# Reading a nanobody interface with UPF0102 protein DES45_104417

The starting design is a nanobody directed at UPF0102 protein DES45_104417 from Hyphomicrobiales. All structures and binding effects here are computed estimates that await experimental confirmation.

Target sequence: MRNALERRRATFLRGLGAERVALLFLLMKGYRPLARRYAAAGGEIDLIVMRGDTIAFVEVKARGLMDDALAAITPAKRRRFSRAARAWLSRHPWAATKTWRADAVFVAPRRWPRHLPAAFELEMS

Starting nanobody: QVQLQESGGGLEQPGGSLRLSCATSGVDFELSVTGWYRQAPGKQRELVATFAFFGFAGYADFVEGRFTISRDNAKNTVYLQMNGLRPEDTAVYYCHAREFDLDAFRVRAYWGQGTQVTVSS

Folding the sequences together gives this model.
Amino acid sequence: MRNALERRRATFLRGLGAERVALLFLLMKGYRPLARRYAAAGGEIDLIVMRGDTIAFVEVKARGLMDDALAAITPAKRRRFSRAARAWLSRHPWAATKTWRADAVFVAPRRWPRHLPAAFELEMS
Amino acid sequence: QVQLQESGGGLEQPGGSLRLSCATSGVDFELSVTGWYRQAPGKQRELVATFAFFGFAGYADFVEGRFTISRDNAKNTVYLQMNGLRPEDTAVYYCHAREFDLDAFRVRAYWGQGTQVTVSS
Repeated sequence: MRNALERRRATFLRGLGAERVALLFLLMKGYRPLARRYAAAGGEIDLIVMRGDTIAFVEVKARGLMDDALAAITPAKRRRFSRAARAWLSRHPWAATKTWRADAVFVAPRRWPRHLPAAFELEMS
Repeated sequence: QVQLQESGGGLEQPGGSLRLSCATSGVDFELSVTGWYRQAPGKQRELVATFAFFGFAGYADFVEGRFTISRDNAKNTVYLQMNGLRPEDTAVYYCHAREFDLDAFRVRAYWGQGTQVTVSS
């Protein structure tokens, strides 16, 4: 049985749209925003955020089931995503000393977002 | 536009209690994390407690269950109930807020002026 507080949270989150829900969730976890909708080298990254020594390149998926959402991050998508990540890193030399990670955030109606750190490997070669 | 005003500090005996208040204006509690930090003389400012939207609370280990953070949305006020006070709790206590602007892709931090808590043996 969900309590009234959880129902208020779900209603609030539904009104924001998936990317803003993901951003809010990451900001609450202490991440700093670096970039959004970054497009380069034929790829796109929904959010780039940082916490401590880690830079997370984030894919936001608005799906009901995490397995389906992970399957939608195809090898071709991972390659394009990785090209965009490399492009961003080339423009931000200070980031060379940081840990780089590809994350996913899954957003579903009336549920808390789920953050999966290191959802797939960045292809840096 | 965000303003934070602390009150409720003072002098107490060991084992005593105080309730700190932070009156807020301009804070959107659904888009912020609020909390309390403290700074003793000669020490760095350290986190005491946080309150995220919809009732998530977190505490530093040294709190050991003695303090409780809460929020009254109708009064725009964040509280720190401090029980079981010890001399090492002596510090200036600061209200803190991290406000998120999702559209501007920005986080802003705000501090109050602080309220002195003194616990004498």

Numbering is sequential along each chain. The binder's CDR2 phenylalanines, Phe53, Phe54 and Phe56, gather around the target's Arg9 and Phe12. CDR3 covers the target's hydrophobic Leu23, Leu24, Leu27 and Met28 and reaches the strand running from Pro33 to Arg36. Binder Asp103 forms a salt bridge with target Arg20.

Each trial makes substitutions in the template, the best binder so far.

## Trial 1

Is Phe54 to Leu with Ala109 to Asp deleterious to binding?

Prediction: Yes, deleterious. Leu54 keeps target Arg8, Arg9 and Phe12 but loses Leu5. Asp109 gains a salt bridge to target Arg32, while binder Arg98 comes near that same positive charge. Lost packing or repulsion may outweigh the bridge, and the template stays.

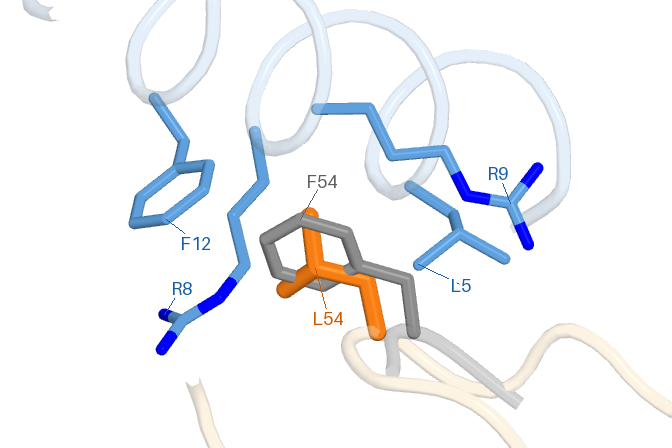
Phe54 to Leu beside target Leu5, Arg8, Arg9 and Phe12, with the old side chain gray, the new orange and target residues blue. These views use one predicted model apiece and draw its polar contacts as dashes; the discussion ignores those that don't recur across predictions.

## Trial 2

What would you expect Glu30 to Asp with Phe54 to Leu to do to binding?

Prediction: Probably weaken it. Both original residues touch target Phe12, so shortening them together may loosen that contact. The variant cannot be placed reliably, leaving this uncertain.

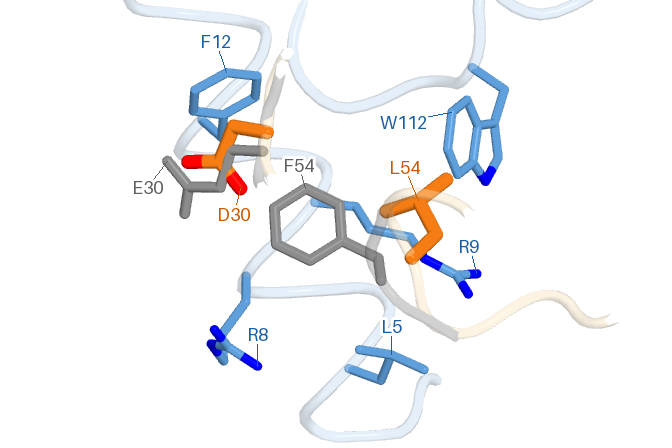
Phe54 to Leu and Glu30 to Asp, overlaid on the earlier pose near target Arg9 and Phe12.

## Trial 3

Would Gly58 to Asn with Phe105 to Leu bind less well than the template?

Prediction: No, it would bind better. Leu105 keeps target Pro33, Ala35 and Arg36 but gives up Leu23, Leu34 and Leu47. Position 58 has no stable contact before or after. Meanwhile, binder Phe54 leaves target Leu5, Arg8 and Arg9 for Leu13 and Leu24, a greasier setting that may suit its ring. Neither substitution can be credited alone, and both enter the template.

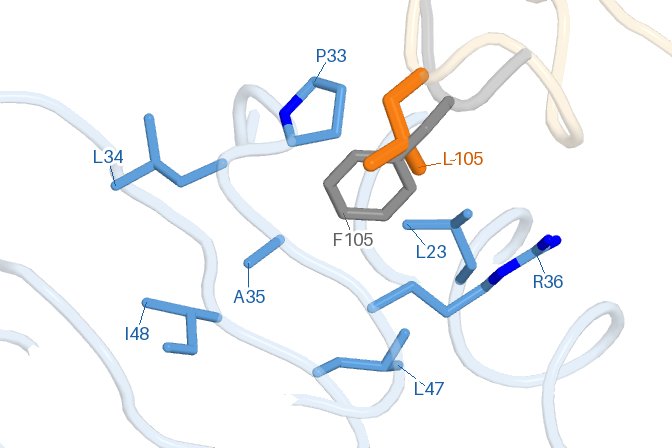
Phe105 to Leu near target Leu23, Pro33, Ala35 and Arg36.

## Trial 4

Is a colleague right that Ala57 to Thr with Arg98 to Leu binds more poorly?

Prediction: Yes, far more poorly. Ala57 has no lasting target contact, whereas Arg98 hydrogen-bonds to the backbone of target Leu27. Leucine's side chain cannot do that, but with no dependable binding geometry the cause stays open.

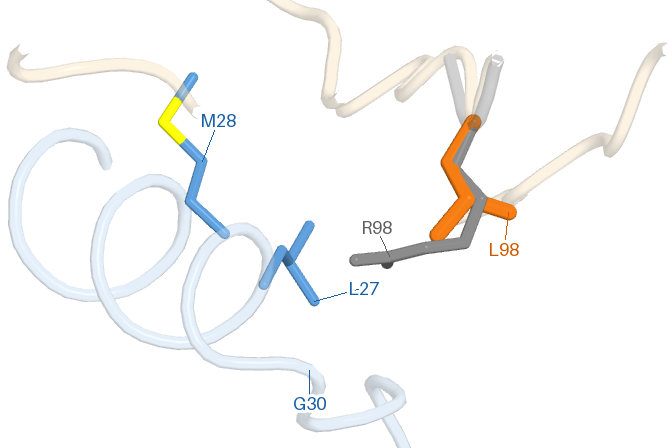
Arg98 to Leu, overlaid on the earlier pose beside target Leu27, Met28 and Gly30.

## Trial 5

Judge Val33 to Ile with Arg98 to Leu: does binding drop?

Prediction: Yes, it drops sharply, and the variant's position is uncertain. Isoleucine adds bulk where Val33 meets target Met28. The substitution shared with trial 4 suggests that this template relies on Arg98, although neither trial isolates it.

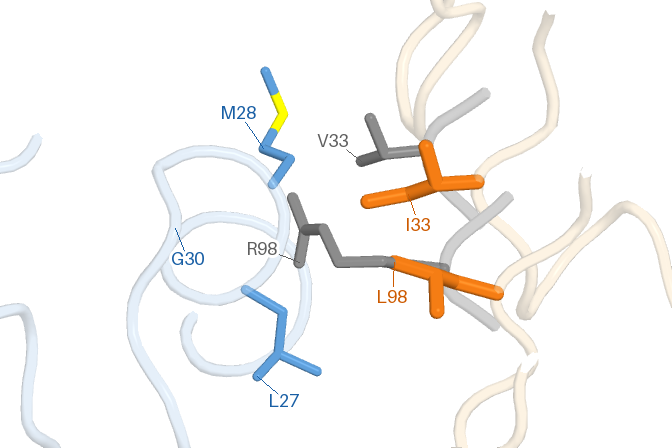
Val33 to Ile and Arg98 to Leu near target Leu27, Met28 and Gly30.

## Trial 6

Which binds more tightly, the template or Arg98 to His with Phe100 to Pro?

Prediction: The template, by far. No trustworthy complex emerges. Histidine may fall short of target Leu27's backbone, while proline removes the ring covering target Leu24 and Leu27 and constrains CDR3.

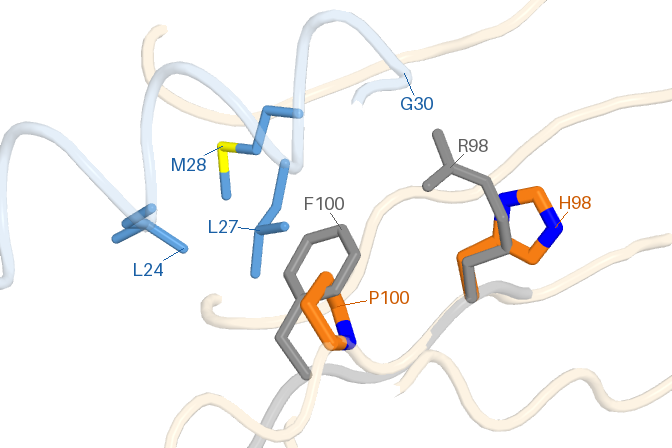
Phe100 to Pro and Arg98 to His, overlaid on the earlier pose near target Leu24, Leu27 and Met28.

## Trial 7

Is Ser32 to Ile with Val107 to Tyr harmful to binding?

Prediction: Yes, very harmful. Ser32 only grazes target Met28, and Val107 rests against target Pro33. Both replacements are larger and might crowd the interface, though the modelled placement is too doubtful to tell.

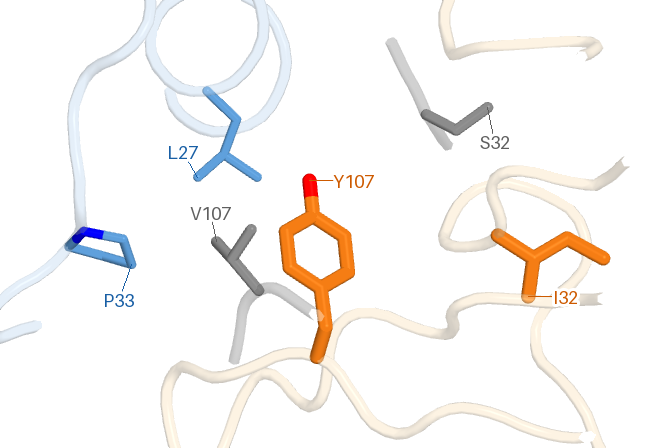
Val107 to Tyr and Ser32 to Ile with target Leu27 and Pro33.

## Trial 8

What might Asp103 to His with Arg106 to Asn do to binding?

Prediction: Probably weaken it greatly, leaving no clear docking arrangement. Asp103 forms salt bridges with target Arg20 and Arg36 in this template, while Arg106 merely brushes target Pro33. Losing the negative charge is the likelier cause.

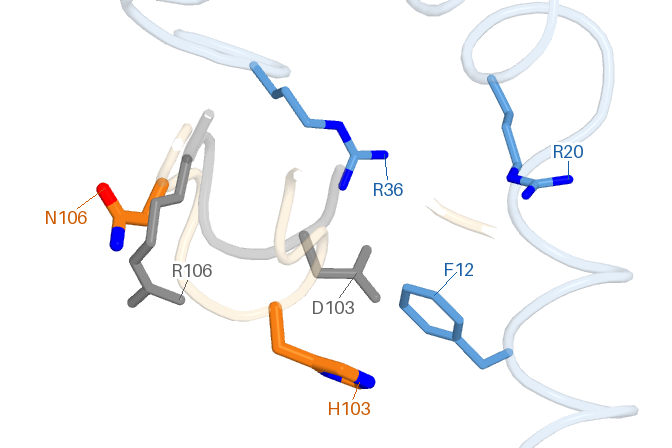
Asp103 to His and Arg106 to Asn with target Phe12, Arg20 and Arg36.

## Trial 9

Would Val33 to Phe with Phe53 to Tyr bind less well than the template?

Prediction: Yes, much less well. A ring may be too large where Val33 meets target Met28, and tyrosine adds a hydroxyl where Phe53 meets target Arg9 and Phe12. Without a credible model of the complex, either could be responsible.

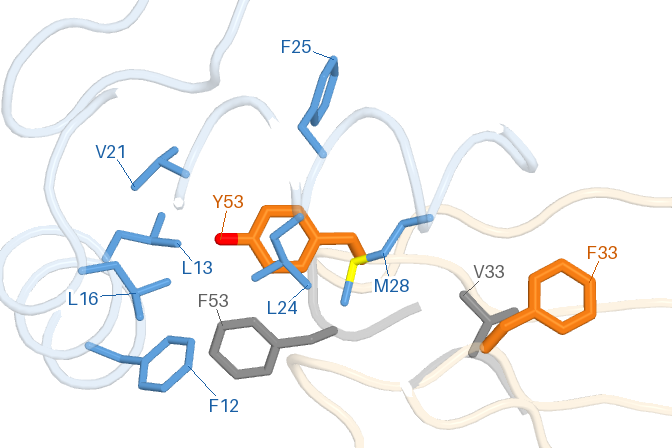
Phe53 to Tyr and Val33 to Phe, overlaid on the earlier pose near target Phe12, Leu24 and Met28.

## Trial 10

Does Phe53 to Tyr with Leu105 to His bind more poorly, as a colleague suspects?

Prediction: Yes, far more poorly, and its placement is unresolved. Tyr53 recurs, again with a partner substitution. Histidine brings polarity where Leu105 lies along target Pro33, Ala35 and Arg36, a surface that may prefer hydrocarbon.

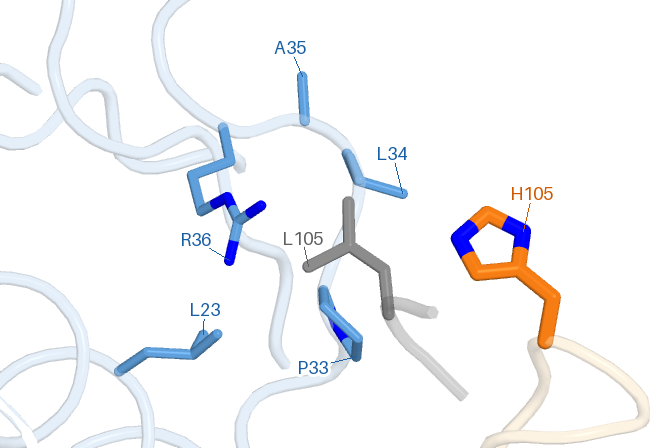
Leu105 to His, overlaid on the earlier pose beside target Pro33, Ala35 and Arg36.

## Trial 11

Judge Phe54 to Val with Leu105 to Gln: does binding fall?

Prediction: Yes, it falls steeply, with no convincing fit. Valine may underfill the space Phe54 occupies among target Leu13, Leu24, Phe25, Met28, Trp112 and Pro113. Glutamine, like histidine, makes position 105 polar.

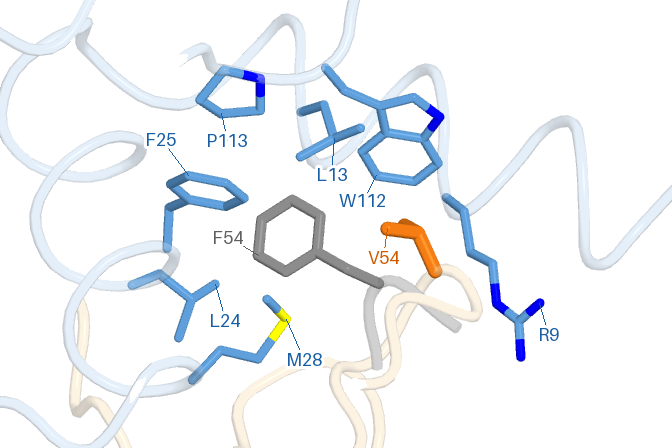
Phe54 to Val among target Leu13, Leu24, Phe25, Met28 and Trp112.

## Trial 12

Compare Phe54 to Leu plus Ala109 to Asp with the template: which binds more tightly?

Prediction: The variant, by a wide margin. The binder shifts. Leu54 leaves the Phe54 pocket for target Leu5, Arg8, Arg9 and Phe12, with a backbone hydrogen bond to Arg9. Asp109 gains a salt bridge to target Arg32. Binder Leu47 and Thr50 now engage target Lys29 and Met28 respectively, while binder Glu30 and Leu31 release target Phe12.

This pair loses in trial 1, so its value appears to depend on Asn58, Leu105 or both. Both substitutions are carried forward.

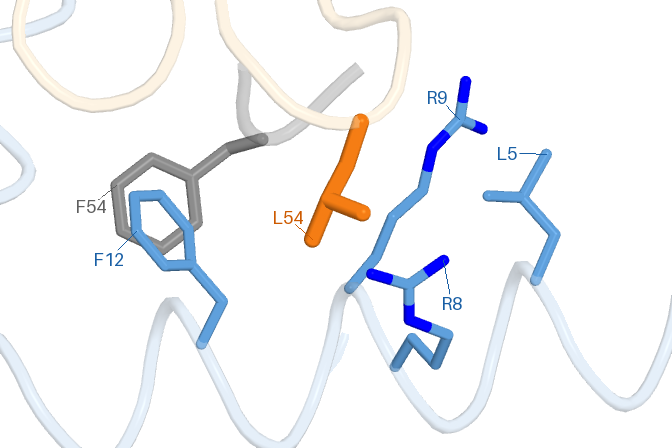
Phe54 to Leu near target Leu5, Arg8, Arg9 and Phe12, with the old binder overlaid on the new pose.

## Trial 13

Is Arg98 to Leu with Phe100 to Tyr deleterious to binding?

Prediction: No, it is advantageous. Arg98 now hydrogen-bonds to the backbone of target Tyr31 but sits near the like-charged target Arg32. Leu98 trades that bond and repulsion for packing against target Leu27 and Arg32. Tyr100 retains the ring's contacts with target Leu24 and Leu27.

The shifted pose and the neighboring Asp109 may explain why Leu98 fares better than in trials 4 and 5, though Tyr100 could contribute. Both join the template.

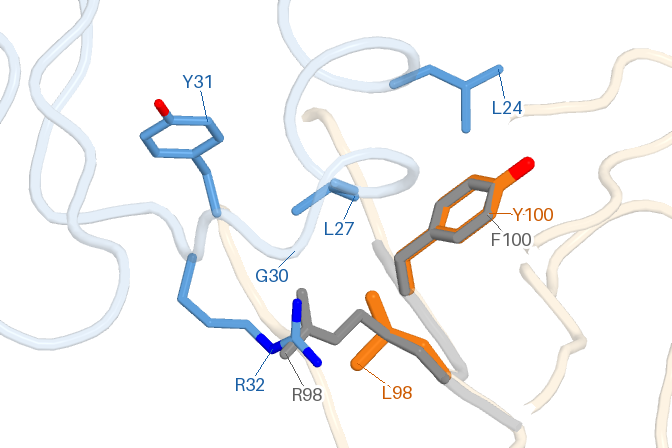
Arg98 to Leu and Phe100 to Tyr beside target Leu24, Leu27, Tyr31 and Arg32.

## Trial 14

What would you expect from Ala52 to Met with His96 to Pro?

Prediction: Probably much weaker binding. Met52 keeps target Met28 and adds Leu24, while Pro96 loses a faint contact with target Arg32. The binder shifts and makes new contacts, but its Val33 loses target Met28, its Thr50 loses the hydrogen bond there, and its Leu47 loses target Lys29. Methionine's bulk or proline's backbone constraint may displace it.

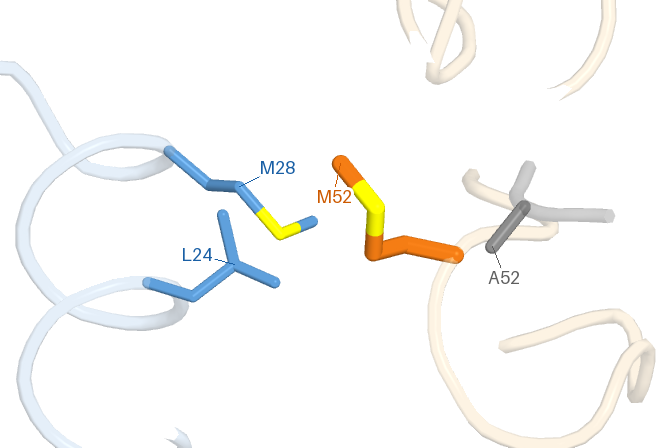
Ala52 to Met beside target Leu24 and Met28, with the old binder overlaid on the new pose.

## Trial 15

Would Phe53 to Pro with Asp109 to Pro bind less well than the template?

Prediction: Yes, less well. Pro53 keeps target Phe12 and adds Leu24, but binder Gly55 loses its backbone hydrogen bond to target Arg9, and binder Phe56 loses target Phe12. Pro109 forfeits the salt bridge to target Arg32. Either disruption could explain the decline.

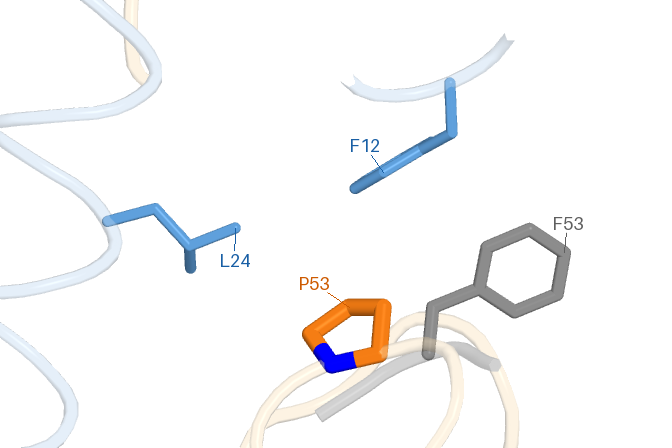
Phe53 to Pro beside target Phe12 and Leu24.

## Trial 16

Is a colleague right that Tyr100 to Leu with Val107 to Met binds more poorly?

Prediction: Yes, far more poorly. Leu100 keeps target Leu27 but loses Leu24, while Met107 preserves valine's contacts with target Leu27 and Pro33. Binder Leu102 also loses target Leu24, and binder Leu105 loses target Ala35. The ring at position 100 may help seat the whole loop.

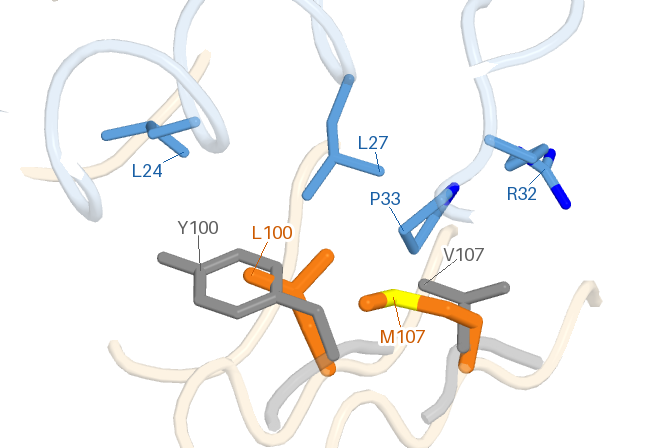
Val107 to Met and Tyr100 to Leu near target Leu24, Leu27, Arg32 and Pro33.

## What this target wants from a binder

The best design comes from trial 13 and carries Leu54, Asn58, Leu98, Tyr100, Leu105 and Asp109. It is predicted to bind far better than the start, with a confidently modelled interface.

Final nanobody: QVQLQESGGGLEQPGGSLRLSCATSGVDFELSVTGWYRQAPGKQRELVATFAFLGFANYADFVEGRFTISRDNAKNTVYLQMNGLRPEDTAVYYCHALEYDLDALRVRDYWGQGTQVTVSS

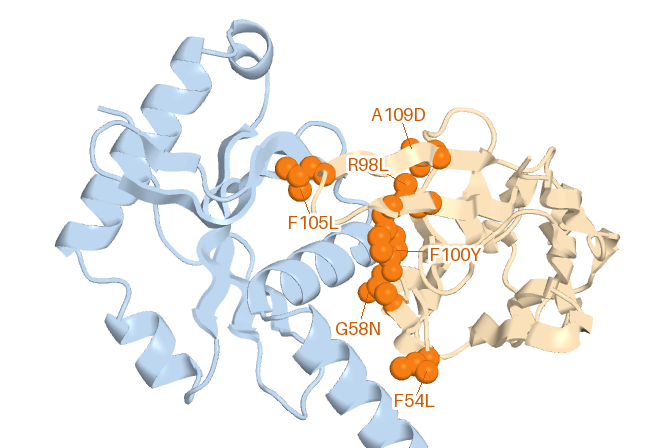
The final complex, with the target pale blue, the binder pale orange and side chains that differ from the start as orange spheres.

The predictions favor hydrophobic cover over target Leu23, Leu24 and Leu27, supplied by binder Leu98, Leu102 and an aromatic ring at position 100. Binder Leu105 and Val107 extend it to target Pro33. At the edges, acidic Asp103 and Asp109 pair with target Arg20 and Arg32.

Around target Met28, they favor compact binder residues: Val33, Ala52, and the hydrogen-bonding Thr50 and Asn58. Binder Phe53, Leu54 and Phe56 cover target Phe12, while the backbone at positions 54 and 55 hydrogen-bonds to target Arg9.

They disfavor extra bulk at binder positions 33, 52 and 107, polar side chains at 105, loss of either acid, and the prolines tried. Because every trial pairs substitutions, these preferences are inferences, and those for Leu54, Leu98 and Asp109 appear to depend on the rest of the binder.